The target is an SCP domain-containing protein from unclassified Acidobacteriota.

Target sequence: MSMERRAFELINEQRHANGLRPFEWDEDLCRMARALSGQMASQNFFNHVTPDGRDMTARAHSNGIMHWRALGENIAYNQGFDDPAGFAVERWMNSAKHRDNILNGYFTRSGIGVARSSDGRVFFTQVFITR

Starting binder sequence: MEEIEEYEEDDGTYAWLSGSVSVKLKDLKIFLKGMKSPSDKINIKVYDEDGNLLEKIKDKKKLKKFIKKQ

Predicted complex (target, then binder):
């Protein structure tokens, strides 16, 4: 199982435990998430805003996501853990701001993108949408 | 600070960052009803139907004030 799918399943387990419907897997959001994780890994930055100044909303547009009612995004990296995806989800759930995105019932679809940097860090991006 | 949550150097190996949110004005109240956390720190951008940014809201006091004006 890929780290993207593992993180997605763990997140839906958290939603189930909190009485929420699971996110539907959205390939457009995965593409958006992979683009940011890939940039963070290759260009060595850690931010929702890319070095060329594109925030989450601008990046959604660049990835062909033109119609949304709400968008959300969580990011993380880690290195040296046996289960990088499990660790990322655990830390997101222990942060109120990230947990708020994961547990918001208004979001219906999500995607996850993972990239590994040459120094061994594993970057995770999760994007959430209401269409 | 708002975009970087907390570094914890256990073995020097992880970071995480505050979540980001963009929401259309018409959906703001129902989006907020979906939030379960008592966090005082928020980072919400509110847009109109044409995609123009209406407001950047970074705390609950500003959020309540913005909603009251709507």
């Amino acid at each position: 199982m890929s780290m993207e799918r593992r993180a997605f399943e763990l997140i839906n387990e958290q939603r189930h435990a909190n009485g929420l419907r699971p996110f539907e897997w959205d390939e457009d959001l995965c593409r958006m998430a992979r683009a940011l994780s890939g940039q963070m890994a290759s260009q060595n930055f850690f931010n929702h805003v890319t070095p060329d100044g594109r925030d989450m909303t601008a990046r959604a547009h660049s990835n062909g996501i033109m119609h949304w009612r709400a968008l959300g995004e969580n990011i993380a990296y880690n290195q040296g853990f046996d289960d990088p995806a499990g660790f990322a989800v655990e830390r997101w759930m222990n942060s109120a701001k990230h947990r708020d995105n994961i547990l918001n019932g208004y979001f219906t679809r999500s995607g996850i993108g993972v990239a590994r940097s040459s120094d061994g860090r594993v970057f995770f991006t999760q994007v959430f949408i209401t269409r | 600070m708002e975009e970087i949550e907390e570094y914890e150097e256990d073995d020097g190996t992880y970071a995480w960052l505050s979540g980001s949110v963009s929401v259309k004005l018409k959906d703001l109240k129902i989006f907020l009803k979906g939030m379960k956390s008592p966090s005082d720190k928020i980072n919400i951008k509110v847009y109109d139907e044409d995609g123009n940014l209406l407001e950047k809201i970074k705390d609950k006091k500003k959020l309540k004030k913005f909603i009251k004006k709507q």

Every structure and binding effect described here comes from prediction, and none has been measured.

The first mutant is S22→A. Binder S22 hydrogen-bonds to target T57, rests against W68 and pairs backbones with L71. Bearing this substitution, the binder is predicted to bind with about the same strength. Alanine loses the T57 bond but keeps the rest, suggesting that the hydroxyl is dispensable. The starting design remains the incumbent, the best so far and the parent of each mutant until it is beaten.

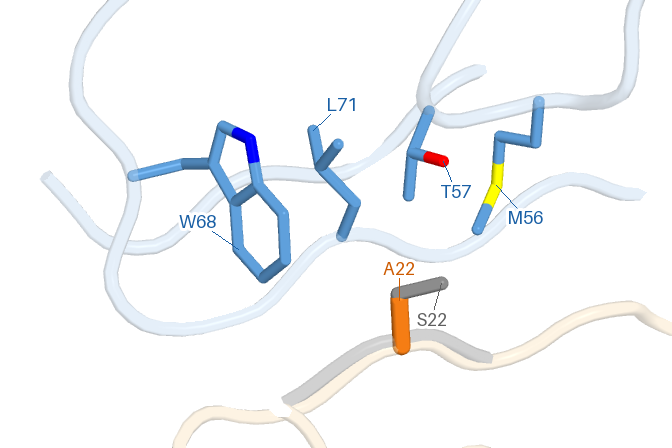
S22→A near target M56, T57, W68 and L71, with the old side chain gray, the new one orange and target residues blue. The close-ups each come from a single predicted structure, whose polar contacts are dashed; a bond that most other predictions lack is treated as absent in the text.

V23→P changes a binder strand residue that touches target A70. Carrying it, the binder is predicted to be far weaker than the incumbent. Proline only grazes target W68, R69 and A70. With its constrained ring and no backbone NH, it probably suits this strand poorly.

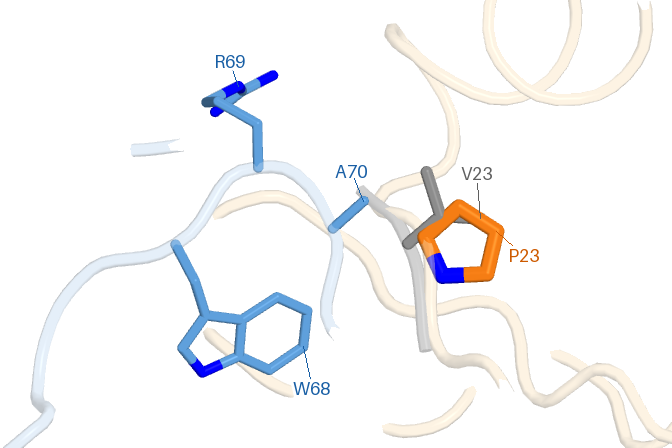
V23→P beside target W68, R69 and A70.

V23→I enlarges the same side chain against target A70. Against the incumbent, it likely ties on predicted binding. Isoleucine keeps that contact, although binder F31 loses its own with A70. A second strand-friendly, beta-branched residue seems acceptable without adding anything.

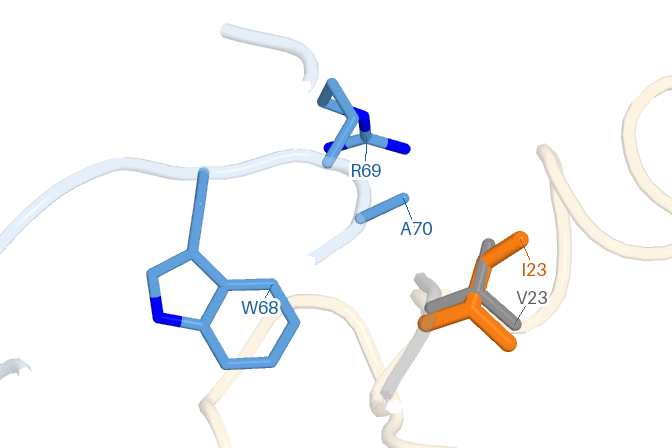
V23→I beside target W68, R69 and A70.

In G19→D/V21→Y/F31→G/E49→D, the first two positions begin with only glancing contacts. Binder F31 lies against target A70, N104, Y106 and F107, and E49 forms a salt bridge with target R69. The modelled grip loosens greatly. Y21 reaches target A70 and F107, D19 stays marginal and D49 keeps the bridge, but G31 retains only a backbone bond to target N104. Losing the phenyl ring is one plausible cause.

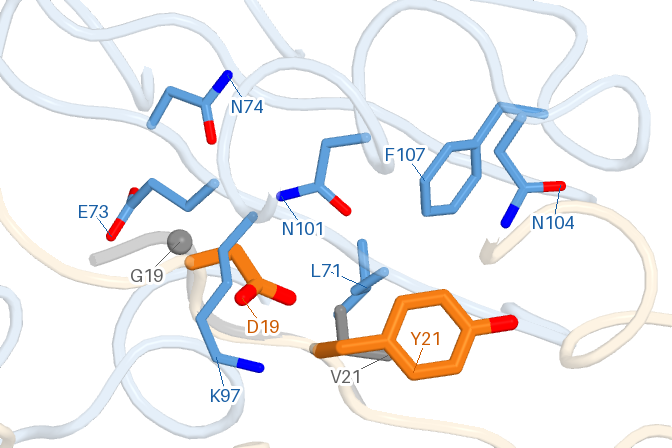
G19→D/V21→Y among target L71, E73, N74, K97, N101, N104 and F107.

Next comes A15→I/L17→A/D27→E/Y47→H. Binder A15 pairs backbones with target Y77, and L17 nestles against target F46, N47, H48 and I75. D27 forms a salt bridge with target R69, and Y47 hydrogen-bonds to target T57. For this variant, the interface is predicted to bind far worse. Those three bonds disappear, and A17 hardly reaches the target. The damage may well be shared among the mutations.

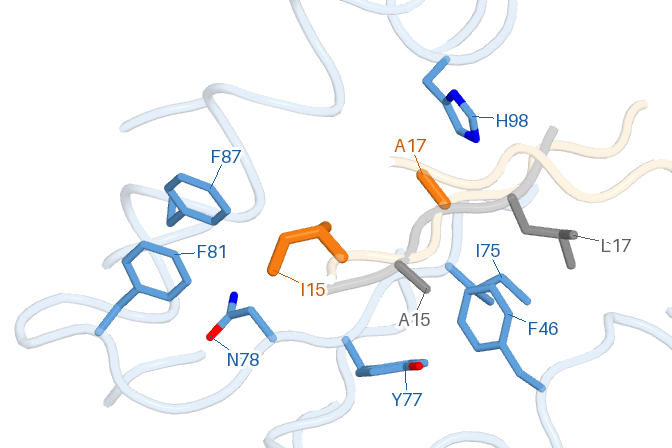
A15→I/L17→A among target F46, I75, Y77, N78, F81, F87 and H98.

E3→D shortens a binder loop residue with no stable target contact. The sequence containing it is expected to bind about as tightly as before. D3 merely brushes target K97, so little appears to be at stake.

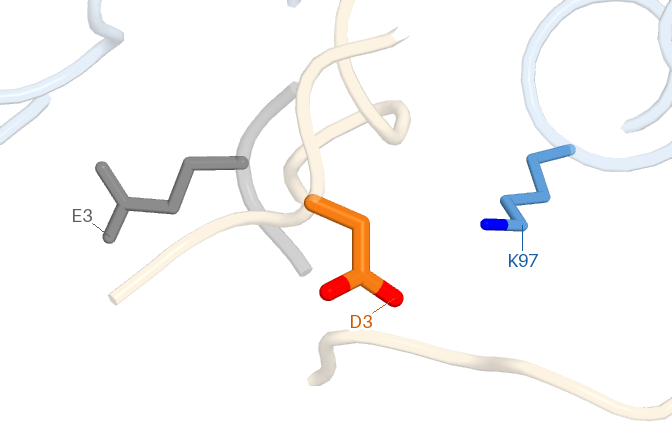
E3→D near target K97, with the old binder laid onto the new pose.

E3→D/E8→Q/Y14→N/S22→Y alters two unengaged binder residues, along with Y14, which touches target N78 and F87, and S22, the partner of target T57. Bearing these substitutions, the binder has roughly unchanged predicted strength. D3 bridges to target K97, and Y22 touches target M56 and W68. However, N14 makes little contact, and binder K45 and Y47 release target D55 and T57. Gains and losses may cancel.

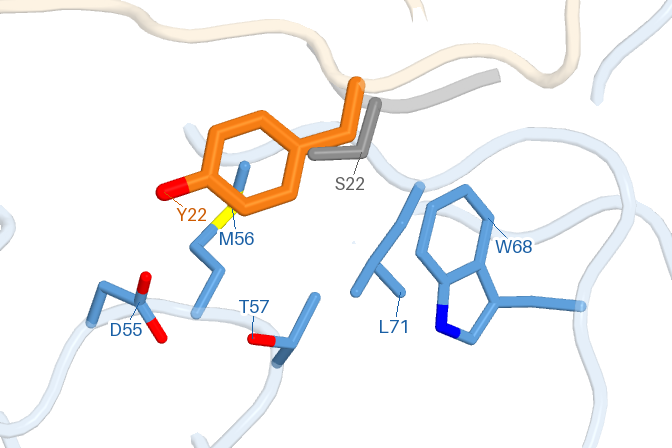
S22→Y among target D55, M56, T57, W68 and L71.

Y14→F/A15→V/D27→S/E49→Q changes the residues lying on target N78 and F87 and on F46 and Y77, plus both acids bridging to target R69. Carrying these, the binder is predicted to be weaker than the incumbent. F14 trades target F87 for R91 and V15 keeps alanine's contacts, but both salt bridges vanish. Leaving the arginine without its countercharges is a likely cost.

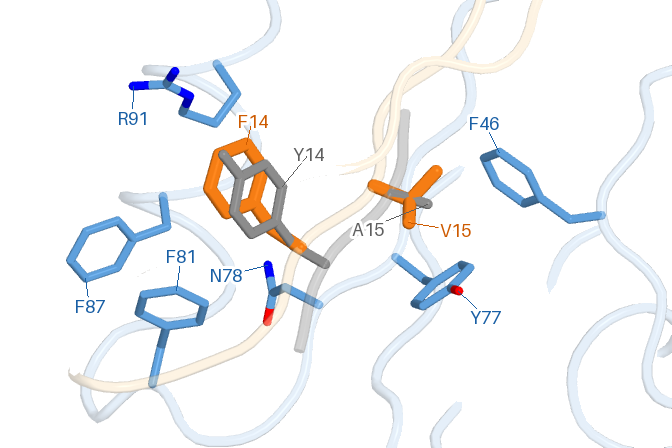
Y14→F/A15→V among target F46, Y77, N78, F81, F87 and R91.

V21→L lengthens a residue that only skims target M56, L71, G72 and N101. Against the incumbent, it loses on computed binding. Leucine gains contact with target F107, so the contacts do not explain the loss. Valine's stronger preference for strands might.

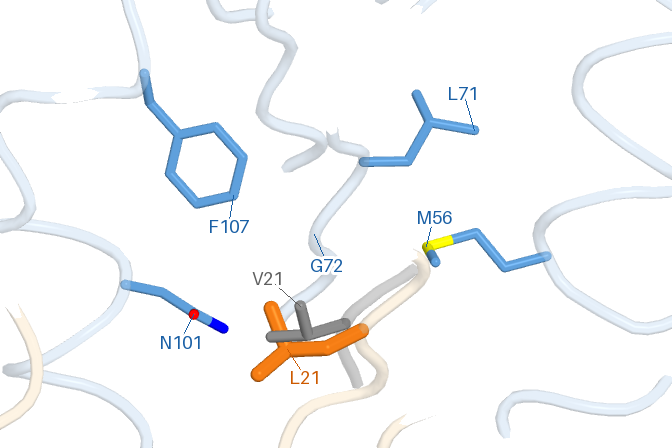
V21→L among target M56, L71, G72, N101 and F107.

E3→L/A15→L/L17→W/S39→Q changes two largely unengaged loop residues and enlarges A15 and L17, which both touch target F46. The predicted grip loosens. W17 preserves leucine's contacts and Q39 hydrogen-bonds to target D100, but L15 loses the backbone bond to target Y77, as I15 did. Bulk at binder position 15 may disturb strand pairing, though it is not tested alone.

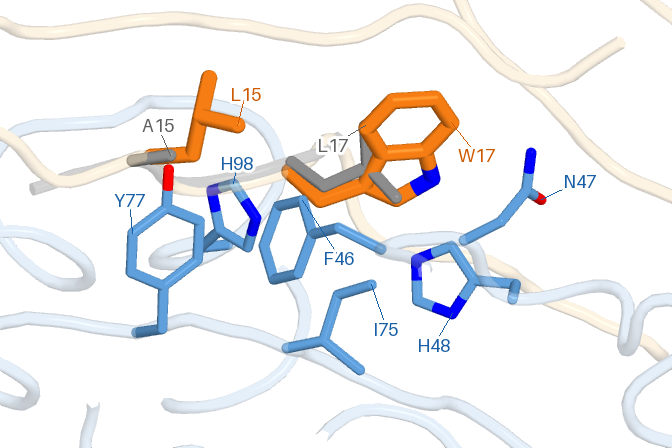
A15→L/L17→W among target F46, N47, H48, I75, Y77 and H98.

In T13→K/G19→E/S22→Y/G34→N, the old T13 pairs backbones with target Q79, S22 bonds to target T57, and both glycines make scant contact. For this variant, the interface is predicted to bind better, and it becomes the incumbent. K13 lies on target G80 and F81, Y22 on target M56 and W68, and N34 on target G105 and Y106. E19 rests against target K97 and H98, with backbone bonds to H48 and H98.

Part of the binder strand also shifts register: W16 replaces A15 as the backbone partner of target Y77, and S18 pairs with target I75. The gain may reflect this rearrangement as well as the added packing, and no single mutation can claim it.

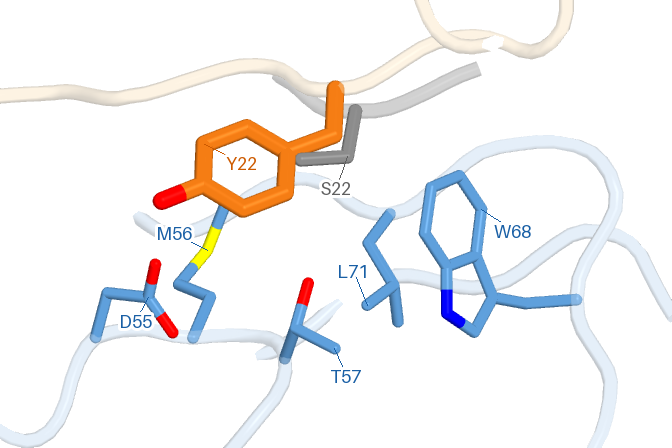
S22→Y beside target D55, M56, T57, W68 and L71.

On this new background comes Y7→E/K13→Y/V21→K/K26→Q. Binder Y7 touches target F87 and R91, K13 touches target G80 and F81, and the other two are peripheral. The sequence containing these mutations is expected to bind more loosely. K21 reaches target N101 and the K97 backbone, but E7 disengages, Y13 keeps only F81, and binder Y14 loses contacts with target Y77 and Q79. Thinner packing around these aromatic residues may outweigh the gains.

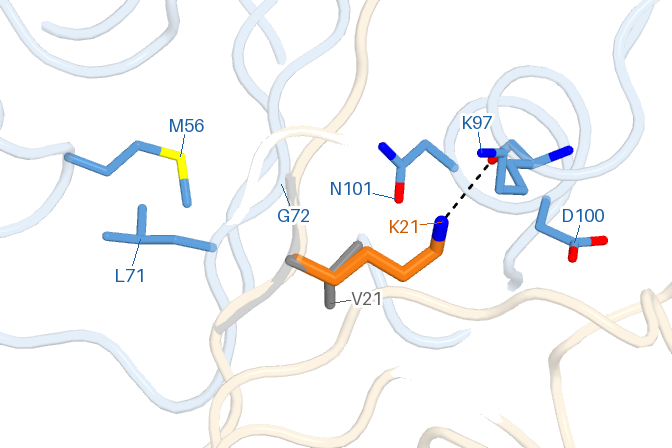
V21→K among target M56, L71, G72, K97, D100 and N101.

W16→L/S18→W/S37→A/S39→L replaces the backbone partners of target Y77 and I75, along with loop serines that bond to target D100 and skim A96. Bearing these substitutions, the binder shows about the same modelled strength. Both strand pairings go, while L16 meets target R91 and H98, and W18 meets K97 and H98. A37 keeps its backbone bond and L39 makes no lasting contact. The new packing may compensate, but the incumbent stays.

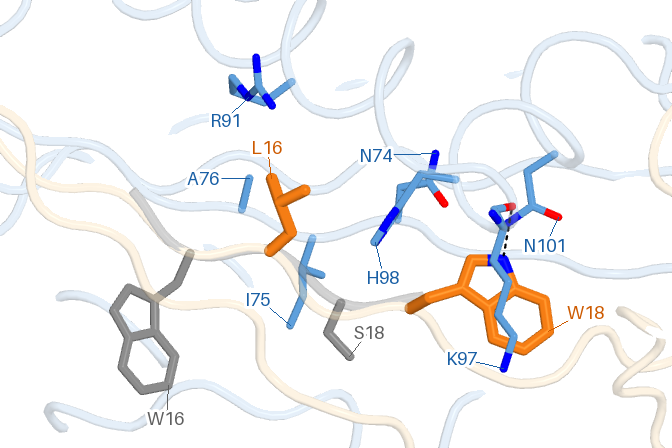
W16→L/S18→W among target N74, I75, A76, R91, K97, H98 and N101.

F31→A removes the ring seated against target A70, N104, Y106 and F107. Carrying it, the binder is predicted to be weaker than the incumbent. Alanine keeps only the backbone bond to N104. As a lone mutation, it offers direct support for the idea that this largely hydrophobic patch needs a big side chain to cover it.

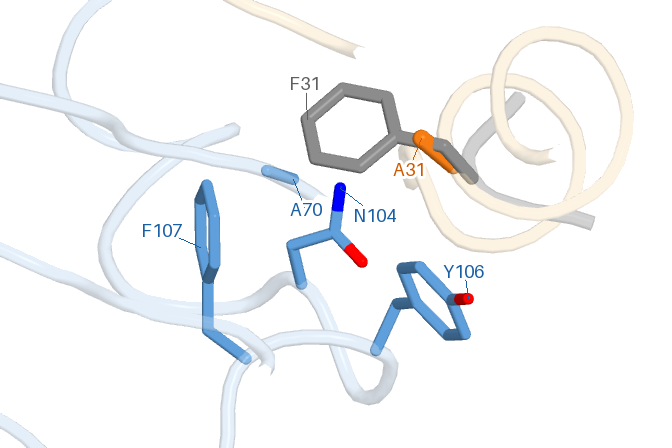
F31→A beside target A70, N104, Y106 and F107.

W16→F changes a residue that lies against target F46 and Y77 and holds Y77 by backbone pairing and a further hydrogen bond. Against the incumbent, it wins on predicted binding and is carried forward. Phenylalanine keeps the packing and pairing without the extra bond. The contacts alone do not explain the gain, though the smaller ring may fit more comfortably.

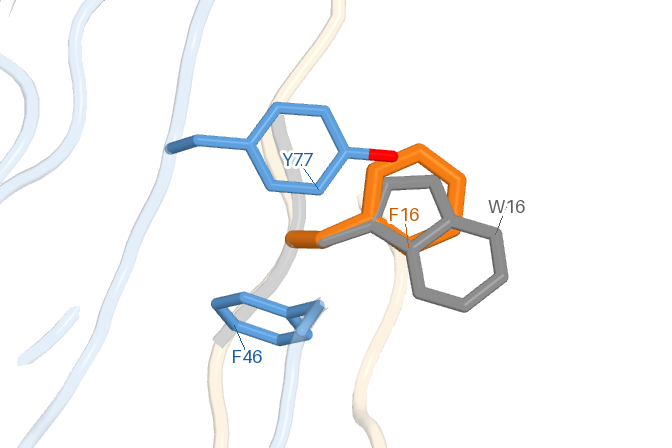
W16→F beside target F46 and Y77.

Next is E19→G/S20→K/K24→R/F66→Y. Binder E19 now forms a salt bridge with target K97 and touches H98. S20 sits against target H48 and M56, K24 lies along target W68 and R69, and F66 has no stable target contact. The computed grip loosens sharply. K20 and R24 keep their predecessors' contacts and Y66 stays unengaged, but G19 retains only backbone bonds. Losing glutamate's charge and packing is a plausible cause, although lysine's bulk at position 20 could contribute.

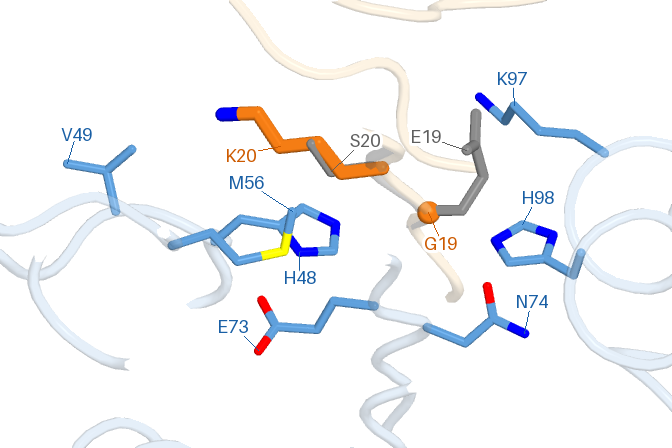
E19→G/S20→K among target H48, V49, M56, E73, N74, K97 and H98.

S20→Y replaces only that serine, which pairs backbones with target E73 while touching H48 and M56. For this variant, the interface is predicted to bind worse. Tyrosine loses the pairing and just grazes M56, and binder M1, E2 and E3 release target N47, H48 and K97. The site probably lacks room for a ring.

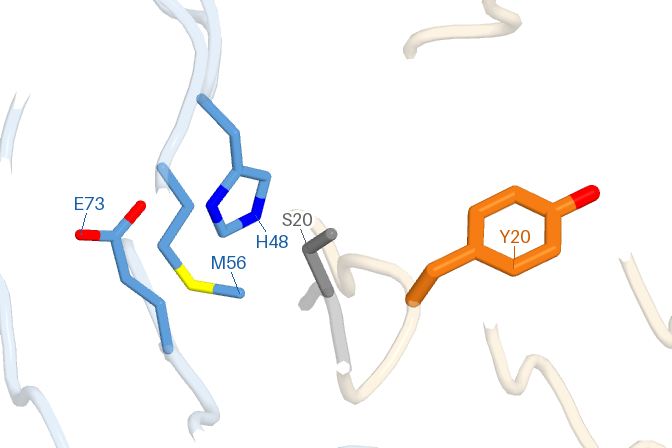
S20→Y beside target H48, M56 and E73.

The best design overall carries T13→K/W16→F/G19→E/S22→Y/G34→N. It is predicted to bind far better than the start, with a confidently modelled interface.

Final binder sequence: MEEIEEYEEDDGKYAFLSESVYVKLKDLKIFLKNMKSPSDKINIKVYDEDGNLLEKIKDKKKLKKFIKKQ

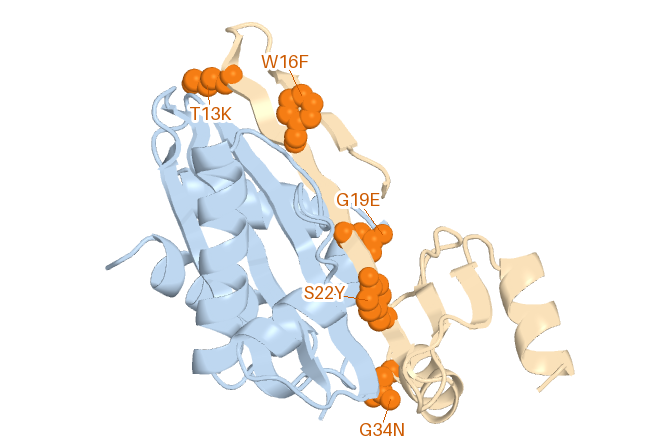
The final complex, with the target pale blue, the binder pale orange and side chains that differ from the start as orange spheres.

Against this target, the predictions favor an extended binder strand whose positions 14, 16, 18, 20, 22 and 24 pair backbones with target Q79, Y77, I75, E73, L71 and R69, respectively. Along it, they prefer phenylalanine to tryptophan at 16, against target F46 and Y77, with a small residue at 20, valine at 21, and valine or isoleucine at 23. Glutamate at 19, beside target K97, is favored as part of a set with binder K13, Y22 and N34, although position 22 seems tolerant. From the binder's helix, the predictions favor a large hydrophobic ring at 31, over target A70, Y106 and F107. Less certainly, they support keeping acids at 27 and 49 near target R69, and tyrosine at 7 against target F87 and R91.

The clearest things to avoid are proline at 23, tyrosine at 20, leucine at 21 and a small residue at 31. Bulk at 15 in the starting strand register and a return to glycine at 19 also look unfavorable, though both appear only alongside other mutations.